Residue replacements in a minibinder against a GroES chaperonin family protein

The starting design is an 84-residue minibinder that lays its first strand alongside a strand of its target, a protein of the GroES chaperonin family. All structures and binding changes described here come from computation rather than laboratory measurement.

Target sequence: MSYNTGNVNKQSVITVTLSPALIVANTSAEQTFTVNGVAVGDVICVNKPTTQAGLGIVGQRVSAANTIAITFGNFTGSSITPTAAQAYKIVITRPDSVITDGNI

Starting design: SFPPAENMSKADQAAMIAELRKVAAENGFEVNMGVYKNLDGETILSVNIWRASDPYYKGGIEIVEGKEADEVLQKAKKYIRENQ

In the binder's first strand, M33 and V35 form backbone hydrogen bonds with target S19 and T17. Binder N32 nestles against target P20, A21 and F33 and hydrogen-bonds to Q31 and the T32 backbone, while binder Y36 rests on target T34 and N36. From the first helix, K10 and Q13 lie against target A85, I17 meets S19, and R21 bonds to the P20 backbone. In the second strand, N48 bonds to the target T32 backbone and W50 covers A21. Binder loop residue Y57 bonds to the backbone of target E30.

The first mutant combines V35L and W50Y, and is predicted to be strongly destabilizing for binding. The original valine pairs with target T17 and the tryptophan covers A21, but the mutant cannot be placed reliably on the target. The smaller ring may cover A21 less well, or leucine may disturb the strand; the pair does not separate these effects.

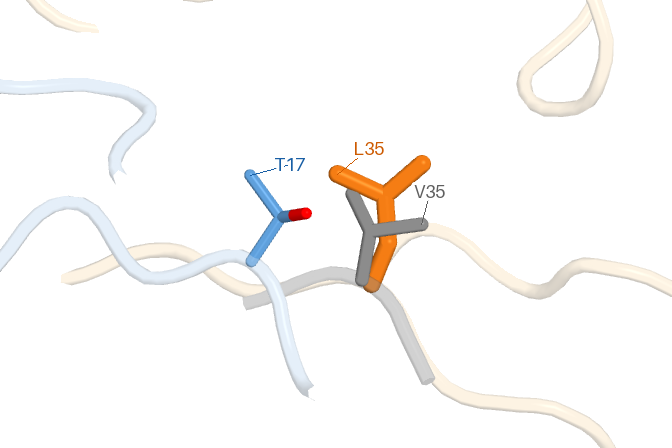
Binder V35L beside target T17, with the old side chain in gray, the new one in orange and target residues in blue. These views use one predicted model apiece and draw its polar contacts as dashes; a bond that most other predictions lack is treated as absent in the text.

The predicted outcome for M33A, compared with the starting design, is a large loss. M33 pairs with target S19 through its backbone, which alanine could also do, yet no dependable complex emerges. The methionine side chain may therefore help hold the binder's strand in position.

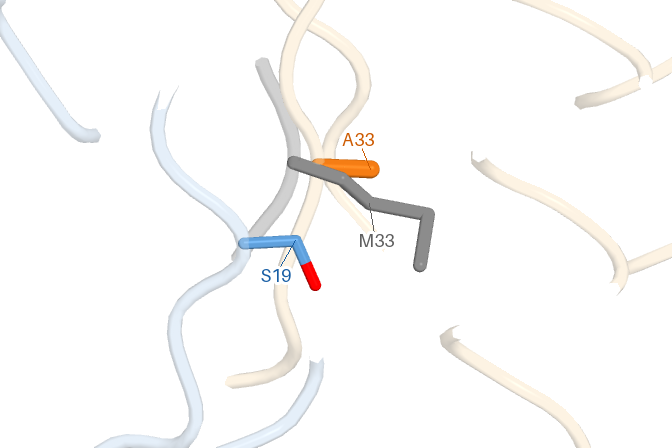
M33A laid onto the earlier design's pose, with target S19.

The N38T replacement sharply decreases the binder's computed affinity. N38, in the first strand, only grazes target N36, and the mutant's binding position is uncertain. Threonine branches close to the backbone, but so light a contact does not explain a loss this large.

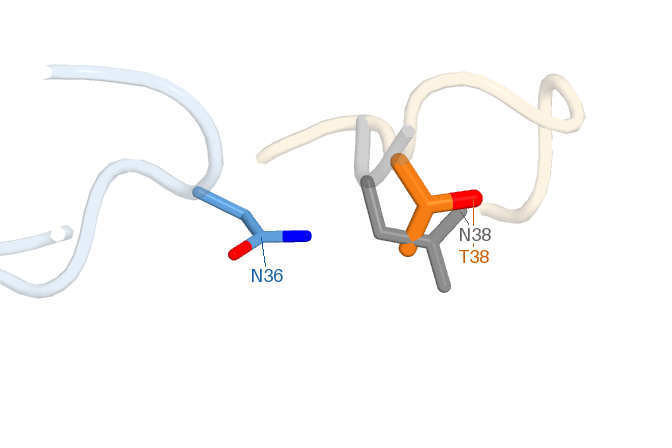
N38T superimposed on the earlier design's pose, near target N36.

Together, G34P and V35L are modelled as strongly affinity-reducing. Binder G34 lightly touches target T17 and L18 and sits between the residues that pair with the target strand. The mutant has no well-defined bound arrangement, plausibly because proline lacks an amide hydrogen and restricts the backbone in this paired stretch.

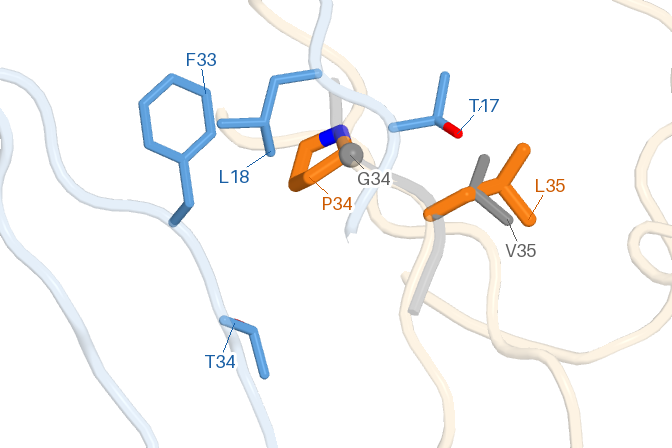
G34P and V35L laid onto the earlier design's pose, with target T17, L18, F33 and T34.

The mutant carrying Q13E and S46D is predicted to destabilize binding severely. Helix residue Q13 originally rests against target A85, and S46 in the second strand skims target T34; the new contacts cannot be assigned. Placing carboxylates against these uncharged residues may carry a desolvation cost, although neither replacement is tested alone.

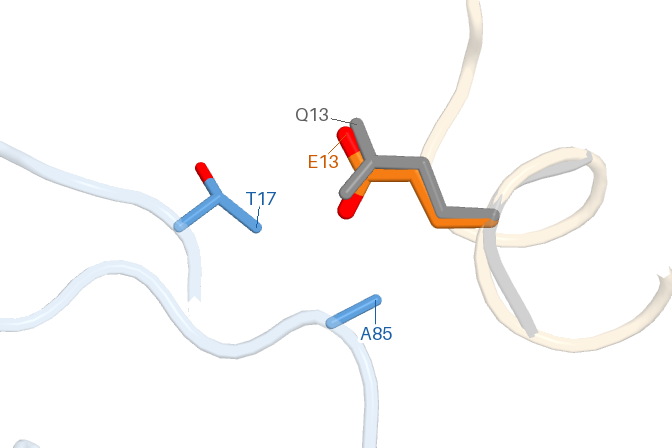
Q13E overlaid on the earlier design's pose, with target T17 and A85.

For V35S with Y56E, the computed result is a large loss against the starting design. V35 pairs with target T17, binder loop residue Y56 has no persistent target contact, and the mutant does not dock convincingly. Serine favors strands less than valine does and may loosen the pairing, though the new loop charge could also contribute.

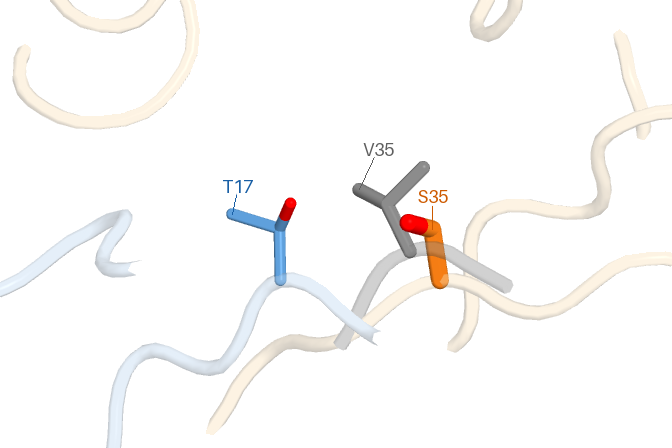
V35S laid onto the earlier design's pose, beside target T17.

Combining V35L with E65K increases predicted affinity, and this mutant becomes the best design so far. L35 keeps the backbone bond to target T17. In the binder's third strand, E65 brushes target T34, whereas K65 makes no lasting contact. These contacts do not reveal which replacement helps. Leucine can evidently be accommodated at position 35, which casts suspicion on its earlier partners, W50Y and G34P.

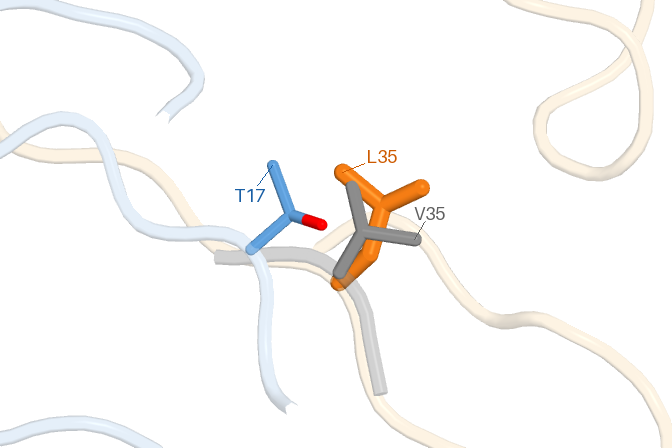
Binder V35L beside target T17.

On this new background, G34Y with the reversion L35V is predicted to be strongly affinity-reducing. Where glycine made only glancing contact, Y34 presses against target L18, F33 and T34 and hydrogen-bonds to the backbone and side chain of T34. V35 keeps the backbone bond to target T17 and also leans on that residue. Elsewhere, however, binder N32 loses its bond to the target T32 backbone, and binder N48 loses one to the T32 side chain. The bulky ring may gain its local contacts by displacing more valuable ones, although the reversion could share the blame.

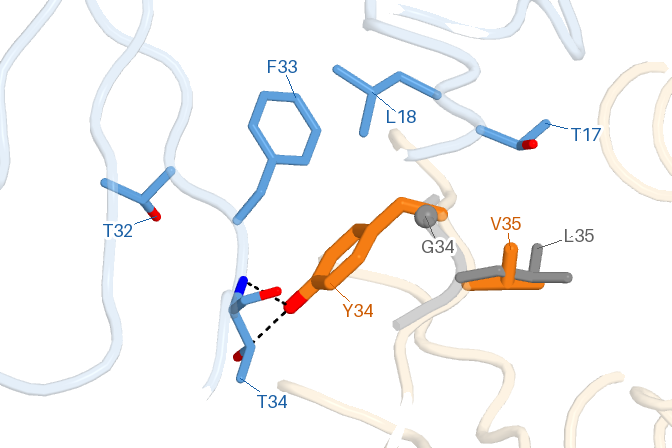
Binder G34Y and L35V with target T17, L18, T32, F33 and T34.

The mutant with N38D and Y56N is computed to be stabilizing for binding, and both replacements are carried forward. D38 grazes target N36 much as asparagine did, while N56 gives up the tyrosine's faint contact with target S28. Aspartate preserves the shape of asparagine, unlike the threonine tried earlier, but the contacts offer no clear reason for the gain.

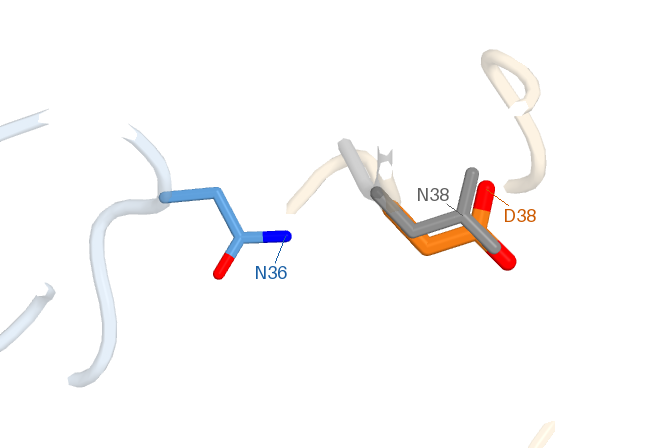
Binder N38D next to target N36.

The predicted outcome for K10M with D38N, relative to the best design so far, is a loss. M10 lies against target A85 as lysine did, and N38 remains in marginal contact with target N36, but the backbone of binder K37 loses a hydrogen bond to that residue. Removing the helix charge or undoing the aspartate could each be responsible.

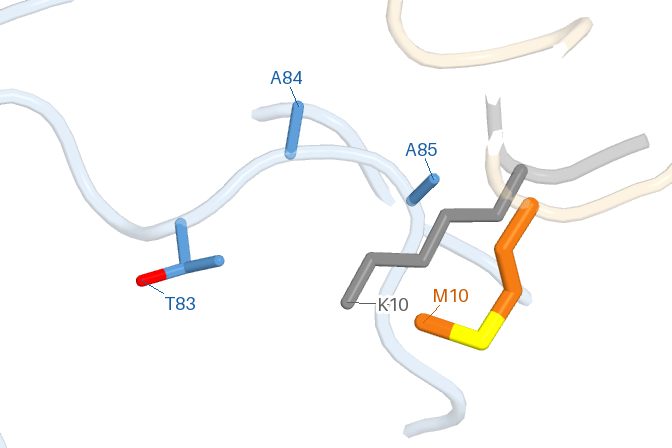
Binder K10M with target T83, A84 and A85.

Introducing I17Q and N32W greatly decreases modelled affinity. I17 normally sits against target S19, and N32 fits among target P20, A21 and F33 while bonding to Q31 and T32. No trustworthy placement is found for the mutant. Tryptophan is probably too large to reproduce the asparagine's polar network, and glutamine also makes the helix face less hydrophobic.

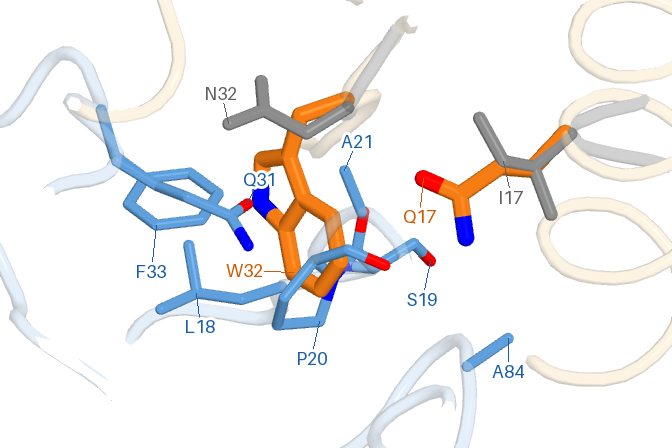
N32W and I17Q laid onto the earlier design's pose, with target residues including S19, P20, A21, Q31 and F33.

W50H alone is predicted to be strongly affinity-reducing. In the best design so far, W50 spans target A21 and Q31; with histidine, the bound geometry is unresolved. The broad indole surface seems to matter here, a reading that also fits the loss in the mutant containing W50Y.

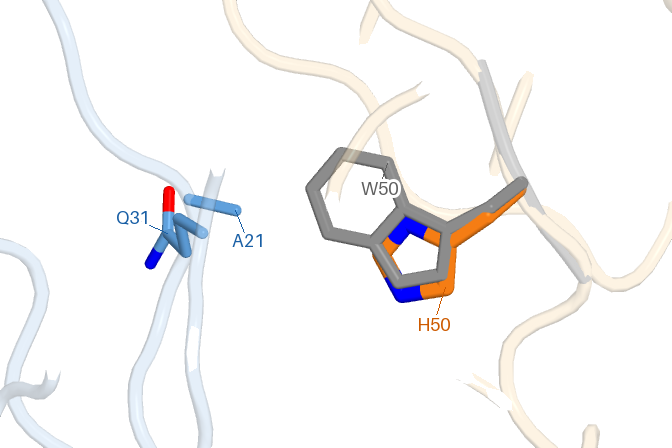
W50H superimposed on the earlier design's pose, with target A21 and Q31.

The single replacement G34P is computed to be highly destabilizing for binding. Glycine lies close to target T17 and L18, and the proline mutant again finds no reliable position. Because L35 is already present, this loss belongs to proline itself, probably through distortion of the pairing strand.

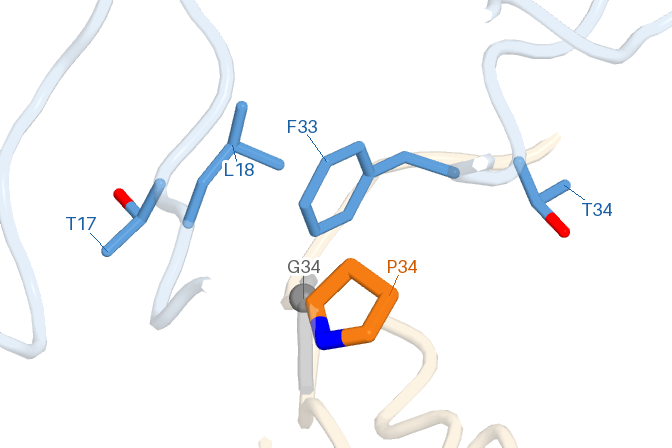
G34P overlaid on the earlier design's pose, with target T17, L18, F33 and T34.

For G34A with W50H, the expected result is a large loss against the best design so far. The mutant adds a methyl group near target T17 and L18, shrinks the ring over A21 and Q31, and yields no credible complex. W50H is already damaging alone, so the result says little about alanine at position 34.

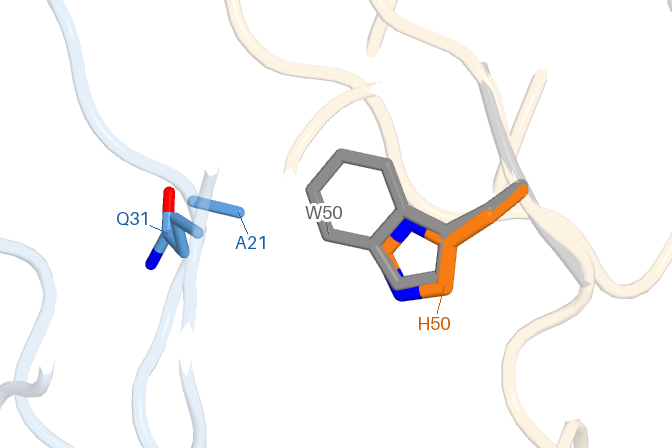
W50H laid onto the earlier design's pose, beside target A21 and Q31.

In the first helix, A14E increases the binder's predicted affinity and is retained. Alanine skims target A84, and glutamate extends this light contact to A85. Binder K10 now hydrogen-bonds to the target A84 backbone instead of resting on A85, so E14, one helical turn away, may help orient the lysine. The bond from the binder K37 backbone to target N36 disappears here too, suggesting that its absence alone does not explain the loss with K10M and D38N.

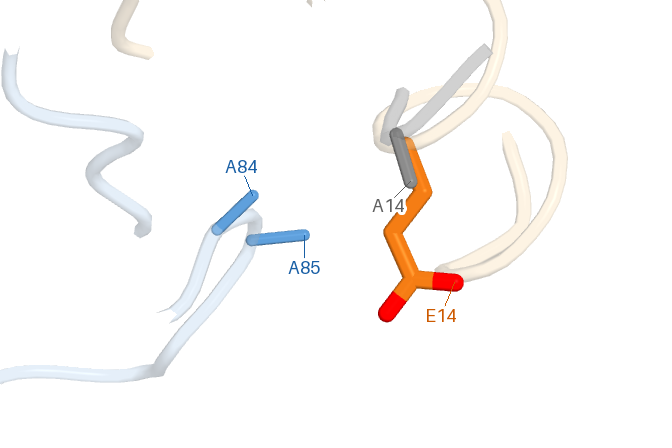
Binder A14E with target A84 and A85.

The pair R21M and Y36Q is modelled as strongly affinity-reducing. R21 donates a hydrogen bond to the target P20 backbone and Y36 lies over target T34 and N36, whereas the mutant's position is poorly defined. Methionine cannot supply that bond and glutamine lacks the aromatic face, so either could account for the loss.

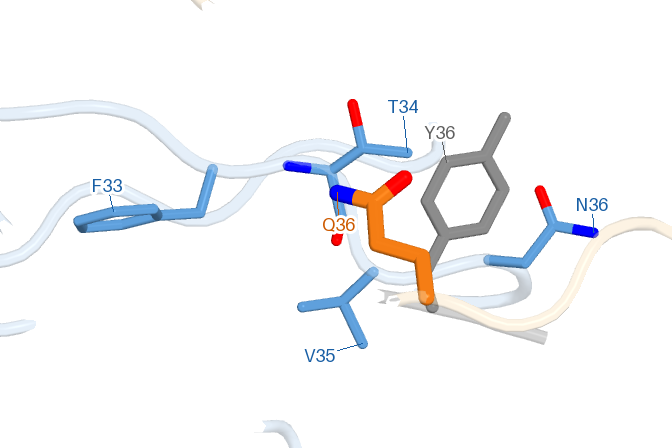
Y36Q laid onto the earlier design's pose, with target F33, T34, V35 and N36.

The mutant combining I17S and N32W is predicted to destabilize binding severely. It shortens the side chain against target S19 and removes the asparagine that bonds to target Q31 and T32, leaving no dependable bound structure. Both mutants containing N32W fare badly, which points to tryptophan, but both also lose I17.

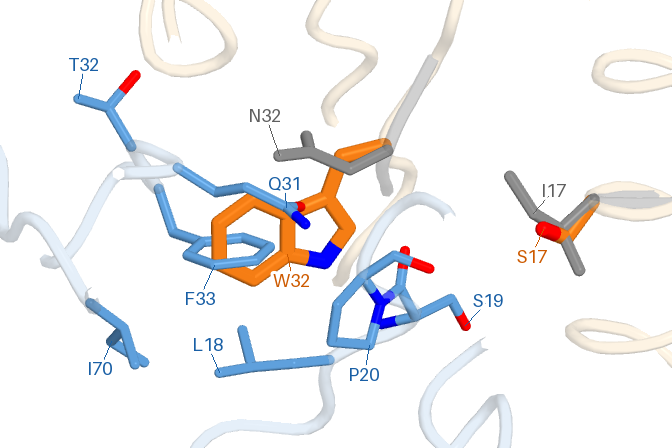
N32W and I17S overlaid on the earlier design's pose, with target residues including S19, P20, Q31, T32 and F33.

The best design overall carries A14E, V35L, N38D, Y56N and E65K. It is predicted to bind far better than the starting design, and its interface is modelled with confidence.

Final design: SFPPAENMSKADQEAMIAELRKVAAENGFEVNMGLYKDLDGETILSVNIWRASDPNYKGGIEIVKGKEADEVLQKAKKYIRENQ

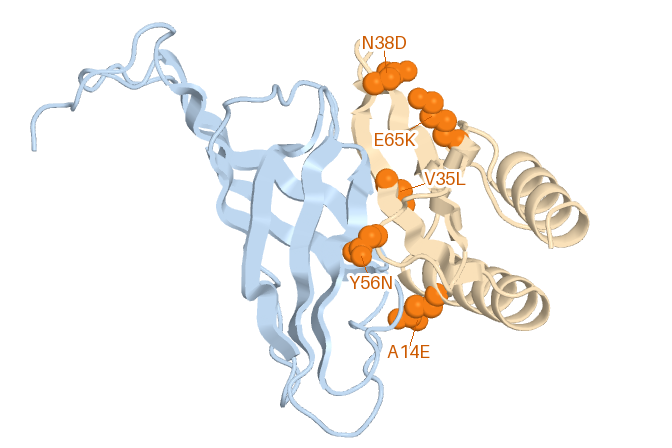
The final complex, with the target in pale blue, the binder in pale orange and side chains that differ from the start as orange spheres.

Against this target, the predictions favor a binder strand that pairs with target T17 and S19, with methionine at position 33, glycine at 34 and a hydrophobic residue such as leucine at 35. Around it, the favored design keeps compact polar side chains at N32 and N48 for the target's Q31 and T32 region, a broad aromatic ring at W50 over A21 and Q31, Y36 against target T34 and N36, and Y57 bonded to the E30 backbone. Its helix presents hydrophobic I17 to target S19, neutral Q13 to A85, and the donors R21 and K10 to the P20 and A84 backbones. Support is most direct for binder M33, G34 and W50; the others are changed only in pairs or not at all.

The predicted gains come with replacements that leave this core intact: glutamate at binder position 14 on its own, L35 together with K65, and D38 together with N56. The predictions disfavor proline at 34, alanine at 33, threonine at 38 and a smaller ring at 50. Less certainly, they also disfavor bulky aromatics at 32 or 34, where extra surface may come at the expense of the hydrogen bonds to target T32.